# Mutating a nanobody against an EFTu/EF1A C-terminal domain

The nanobody covers a patch of β-strands and neighbouring loops, mixing hydrophobic and charged side chains, on a translation elongation factor EFTu/EF1A C-terminal domain-containing protein from Microbispora. Every structure here, and every gain, loss or tie, is computed rather than measured.

Target: MVAMTVRAKALITLYPPDKGGLTHELPFRTQSLVICAHTAREGRELDRPFQAAITADDEEPLVPGERLHVVTIATNDDDAADYLRPGLRFRLWCGHDVGNGIVSRRVI

Starting nanobody: QVQLQESGGGLVQAGGSLRLSCAASEHIFSQTFMGWFRQAPGKEREFVAAINRSGGSTYYADSVKGRFTISRDNAKRTQYLQMSSLKPEDTAVYYCAAFDLLQPVRLSDLRVYWGQGTQVTVSS

Predicted structure:
């Protein structure tokens, strides 16, 4: 099977628990998050959810709180490239909103 | 009325130094992160550096680590990017940015505040 992987570097935070975030860390390779990305098309604002894996560049757990984590996002969703452009914002979801981020660059 | 205002760009020889400044209104400067992105001719915009509100944590793209230092002066509502050991590949328009990553918001409410950009040109 041949799958096309879209990869981007990003900065994320996981919300602290008192802001509705997780009460536990995520592993540095977290395989199944939903990224809710944003785009504008023909004057409309559109959300585009897709499944992705997130890997912390420093190989440390992703910790809820004020710490900014540098991560690599990887997804097999062919359309995700338009939603993972540098400077674009996104939310992280795993049953509820757990964090958000900003794309730093694409990995080509 | 100006939300974010960059200054300090210009022409410099390779190996040289420049300091970029970004002044912001109180509301924008209170975002949890301030930072810089850059866009070179023919390339996509890319992240350069960020600093948290307290100044206690800084973050850098690999391409600039060890050469660039981000800092902030909260009393002046200004962040700075000290660039040293500049290379021709650092040539770009540099954009000041402010953003908040700590609150659950609707996606339509996610905002990056951007400056207008300042040109940095590094000649070989």
């Amino acid at each position: 099977m041949v799958a096309m992987t879209v990869r981007a570097k990003a900065l994320i935070t996981l919300y602290p628990p008192d802001k509705g975030g997780l009460t536990h860390e995520l592993p540095f390779r977290t395989q199944s998050l939903v990224i809710c990305a944003h785009t504008a098309r023909e004057g409309r604002e559109l959300d585009r959810p897709f499944q992705a894996a997130i890997t912390a560049d420093d190989e440390e757990p992703l910790v809820p709180g004020e710490r900014l984590h540098v991560v690599t996002i990887a997804t097999n969703d062919d359309d995700a490239a338009d939603y993972l452009r540098p400077g674009l914002r996104f939310r992280l979801w795993c049953g509820h909103d757990v964090g958000n981020g900003i794309v730093s660059r694409r990995v080509i | 009325q100006v939300q974010l205002q960059e200054s300090g760009g210009g022409l410099v020889q390779a190996g040289g130094s420049l300091r970029l400044s970004c002044a912001a209104s109180e509301h924008i400067f209170s975002q949890t992160f301030m930072g810089w992105f850059r866009q070179a001719p023919g390339k996509e915009r890319e992240f350069v550096a960020a600093i948290n509100r307290s100044g206690g944590s800084t973050y850098y793209a690999d391409s600039v680590k060890g050469r660039f230092t981000i800092s902030r002066d909260n009393a002046k509502r200004t962040q700075y990017l000290q660039m040293s050991s500049l290379k021709p590949e650092d040539t770009a328009v540099y954009y000041c940015a402010a953003f908040d990553l700590l609150q659950p918001v609707r996606l339509s409410d996610l905002r990056v505040y951007w400056g207008q950009g300042t040109q940095v040109t590094v000649s070989s």

Numbering runs sequentially along each chain, not by an antibody scheme. Each trial mutates the current lead, initially the starting nanobody, and is compared with it.

## Trial 1: L to T at position 110

This CDR3 mutation is expected to leave binding about the same. Leucine rests against target R89 and F90. The smaller, polar threonine keeps R89 and exchanges F90 for a hydrogen bond to target H38, apparently an even trade. The lead stays.

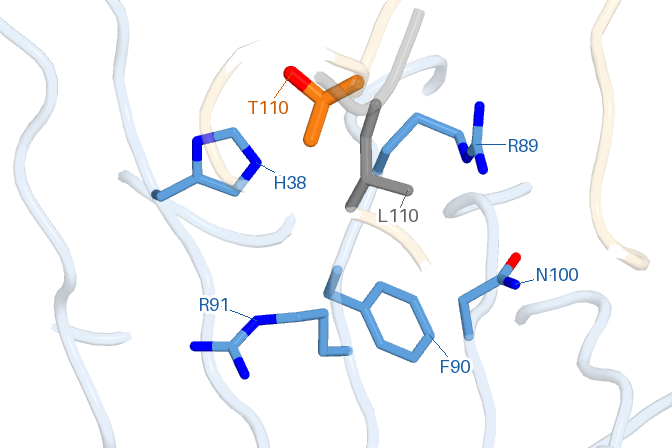
L to T at position 110 near target H38, R89 and F90, with the old side chain gray, the new one orange and target residues blue. In every panel, a dashed line is a polar contact in that particular model; some don't hold up in repeat predictions, and the text doesn't count them.

## Trial 2: L to I at position 101, V to Q at 105, L to S at 107, L to A at 110

This CDR3 variant is expected to be a weaker binder and is dropped. I101 loses the backbone hydrogen bond to target N100, while Q105, like valine, only grazes the target. The short S107 and A110 withdraw from target H38 and R89 respectively. Reduced packing may contribute, but no mutation is isolated.

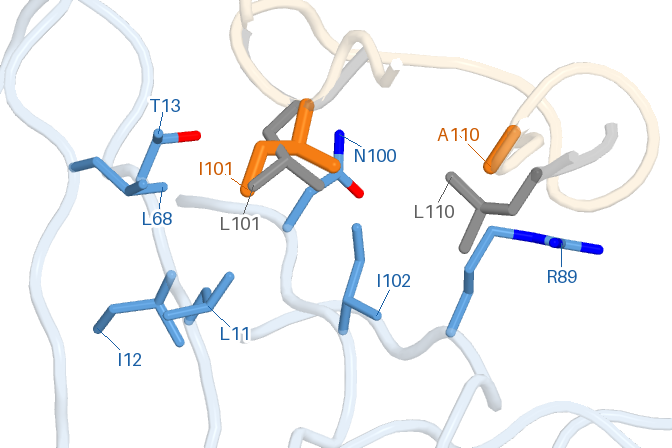
L to I at 101 and L to A at 110, near target T13, R89 and N100.

## Trial 3: F to L at position 99, L to I at 102, P to F at 104, L to I at 110

A far weaker binder is expected, and the lead stays. The original CDR3 residues touch target I102, T13, Y15 and R89, among others. The variant cannot be placed reliably, so contacts cannot identify the cause.

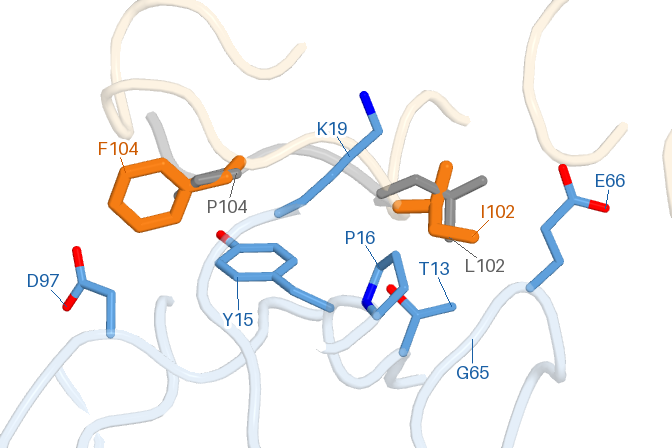
L to I at 102 and P to F at 104, near target T13, Y15 and K19.

## Trial 4: Q to Y at position 103

This variant is expected to be a stronger binder and becomes the current lead. Glutamine's backbone hydrogen bond to target N100 gives way to tyrosine lying against target K19, plausibly because an aromatic ring suits lysine's long hydrocarbon stem. Nearby, binder L110 gains a backbone hydrogen bond to target R89.

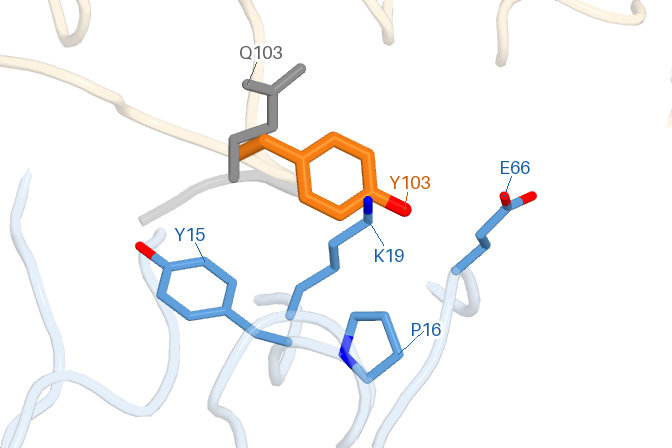
Q to Y at 103, near target Y15 and K19.

## Trial 5: F to K at position 33, L to I at 101, P to L at 104, D to S at 109

Together these are expected to make a far weaker binder, with no dependable pose, and are discarded. In the lead, CDR1's F33 covers target T13 and L68, L101 and P104 meet target N100, and D109 hardly engages. Placing a charge against L68 could be costly, though any of the mutations may contribute.

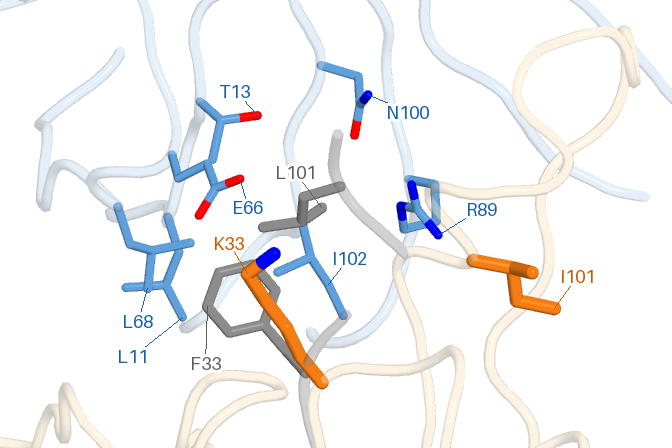
L to I at 101 and F to K at 33, overlaid on the earlier pose near target T13 and L68.

## Trial 6: Y to K at position 59, L to V at 107

The pair is expected to give a stronger binder and is carried forward. In CDR2, tyrosine hydrogen-bonds to the backbone of target L68. Lysine instead lays its stem along target L11, L68 and V70 and forms a salt bridge with D58, matching both the greasy patch and its acidic edge. V107 retains target H38, while binder N52 and R53 newly engage target E66.

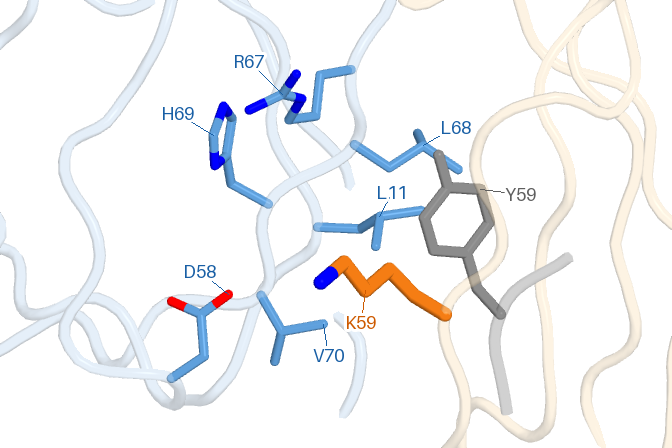
Y to K at 59, near target L11, D58, L68 and V70.

## Trial 7: L to Y at position 101

No real change in binding is expected, so the lead stands. Leucine touches target T13, N100 and G101, whereas the larger tyrosine leans on E66. The new contact seems only to offset those lost.

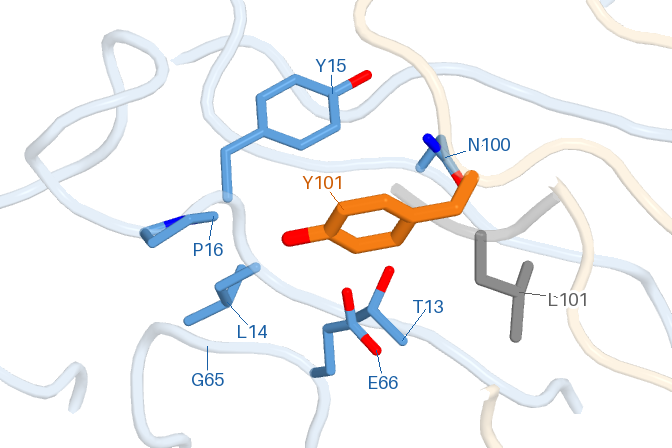
L to Y at 101, near target T13, E66 and N100.

## Trial 8: D to N at position 100, L to Y at 101, Y to K at 103, R to Y at 111

This CDR3 variant is expected to be a stronger binder and takes over as the current lead. Binder N100 adds a hydrogen bond to target R89, and Y101 now hydrogen-bonds to target E66 and N100. Position 103 moves from target K19 to Y15, while Y111 preserves a backbone bond to R89.

Removing arginine near target R89 might also ease repulsion. Y101 made little difference alone, so the gain presumably needs at least one of its companions.

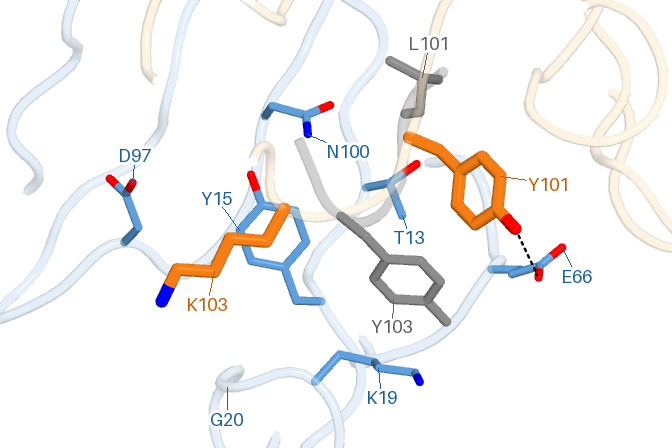
L to Y at 101 and Y to K at 103, near target Y15, K19 and E66.

## Trial 9: K to Q at position 103, V to L at 107

The result is expected to be an equally strong binder, and the lead is retained. Glutamine touches target Y15 as lysine does, suggesting that the charge is dispensable. Leucine extends beyond target H38 to D47 and R91.

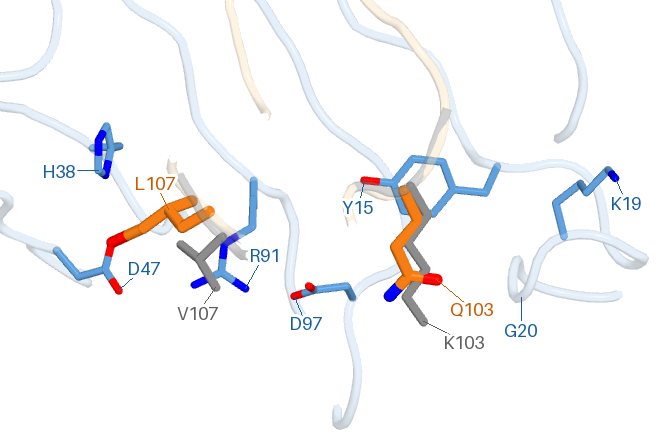
V to L at 107 and K to Q at 103, near target Y15, H38 and R91.

## Trial 10: V to L at position 107

Alone, this mutation is expected to be neutral, and it is not kept. Leucine adds target R91 to valine's H38 contact without evident benefit. That indifference points to K59 as the likelier source of the gain in trial 6.

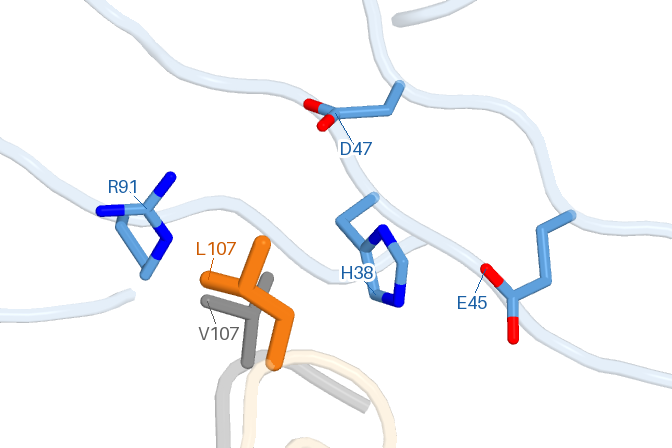
V to L at 107, near target H38 and R91.

## Trial 11: F to G at position 99

Predicted binding holds about level, and the lead stays. Removing this CDR3 ring gives up packing against target R89 and I102. Binder F33 shifts onto target L11 and I102, perhaps compensating.

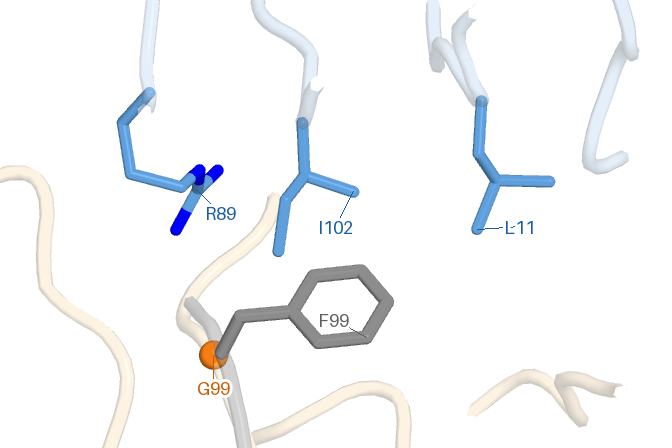
F to G at 99, near target L11, R89 and I102.

## Trial 12: I to F at position 51, S to K at 57

This CDR2 pair is expected to yield a weaker binder and is set aside. Either residue at 51 merely brushes target L68. S57 touches target R67 and hydrogen-bonds to the L68 backbone, whereas lysine finds no lasting partner, possibly repelled by R67. Binder N52 and R53 also lose their bonds to target E66.

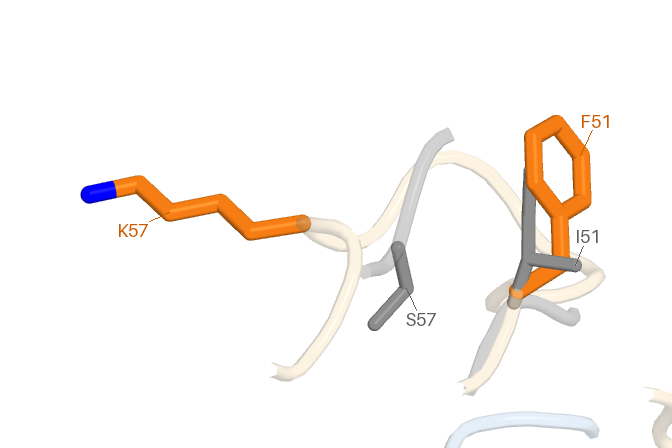
S to K at 57 and I to F at 51, with the old binder overlaid on the new pose and no target residue near enough to draw.

## Trial 13: V to L at position 107, D to E at 109

A comparable binder is expected, leaving the lead in place. Leucine again reaches target D47 and R91, and neither acid at 109 holds a steady contact.

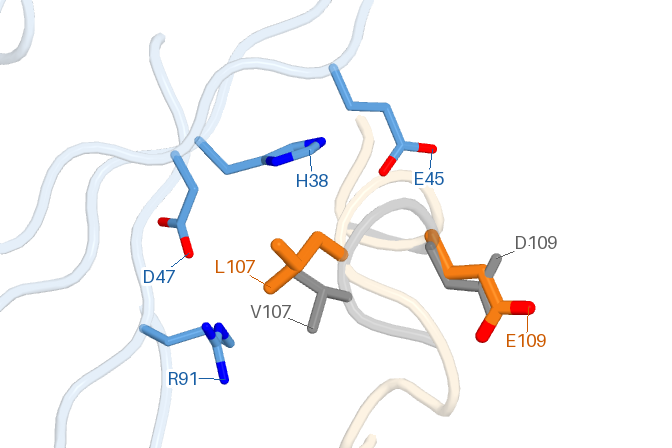
V to L at 107 and D to E at 109, with target H38, D47 and R91.

## Trial 14: F to M at position 33, N to D at 52, R to W at 53, F to P at 99

This variant is expected to be a far weaker binder and is dropped. In the lead, F33, N52 and R53 all meet target E66, and F99 covers target I102. Adding an acid and removing a base beside E66 looks unfavorable, but without a reliable pose this remains conjecture.

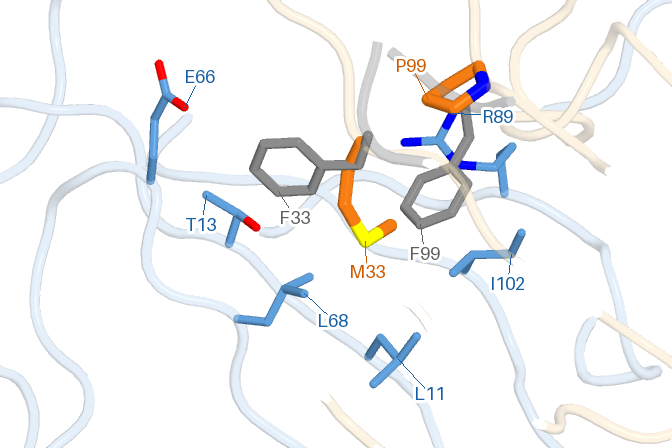
F to M at 33 and F to P at 99, overlaid on the earlier pose near target E66, L68 and I102.

## Trial 15: A to P at position 50, F to V at 99, Y to W at 101, L to Q at 110

Here a far weaker binder is expected, so the lead remains. Tryptophan lacks the hydroxyl that Y101 can offer target E66, glutamine makes the contact with target F90 polar, and valine shrinks the one with I102. Proline may distort the backbone near target L11. No trustworthy pose emerges to separate these possibilities.

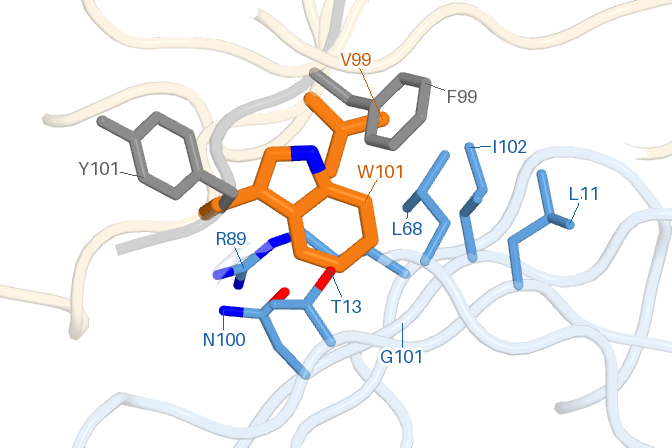
Y to W at 101 and F to V at 99, near target R89, N100 and I102.

## Trial 16: F to E at position 99

This mutation is expected to make a far weaker binder and is not adopted. Glutamate only skims target R89 and I102, and neighbouring binder N100 and Y101 lose hydrogen bonds. Since glycine is tolerated, the likely problem is a charge beside hydrophobic I102 rather than the missing ring.

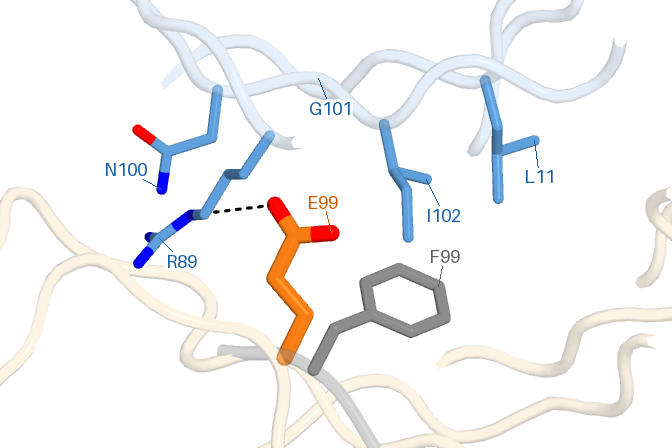
F to E at 99, near target R89 and I102.

## What the predictions favor

The best design comes from trial 8 and is expected to be a far stronger binder than the start. It carries K59, N100, Y101, K103, V107 and Y111.

Final nanobody: QVQLQESGGGLVQAGGSLRLSCAASEHIFSQTFMGWFRQAPGKEREFVAAINRSGGSTKYADSVKGRFTISRDNAKRTQYLQMSSLKPEDTAVYYCAAFNYLKPVRVSDLYVYWGQGTQVTVSS

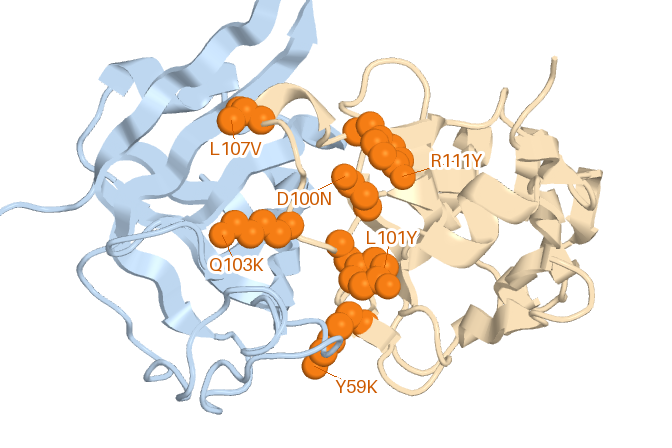
The final complex, with the target pale blue, the binder pale orange and mutated side chains as orange spheres.

The predictions favor a long, positive side chain at binder position 59, reaching across target L11, L68 and V70 to D58. Target E66 suits hydrogen-bond donors and a positive charge, supplied by binder N52, R53 and Y101. Target R89 takes hydrogen bonds from binder N100 and the backbone of Y111. Aromatic F33 and framework F37, F47 and W114 provide packing, while framework E44 pairs with target R106.

Positions 103, 107 and 109 allow some variation. The models argue against an acid at 99 and, less certainly, against replacing the small, polar S57 or disturbing the contacts around target E66.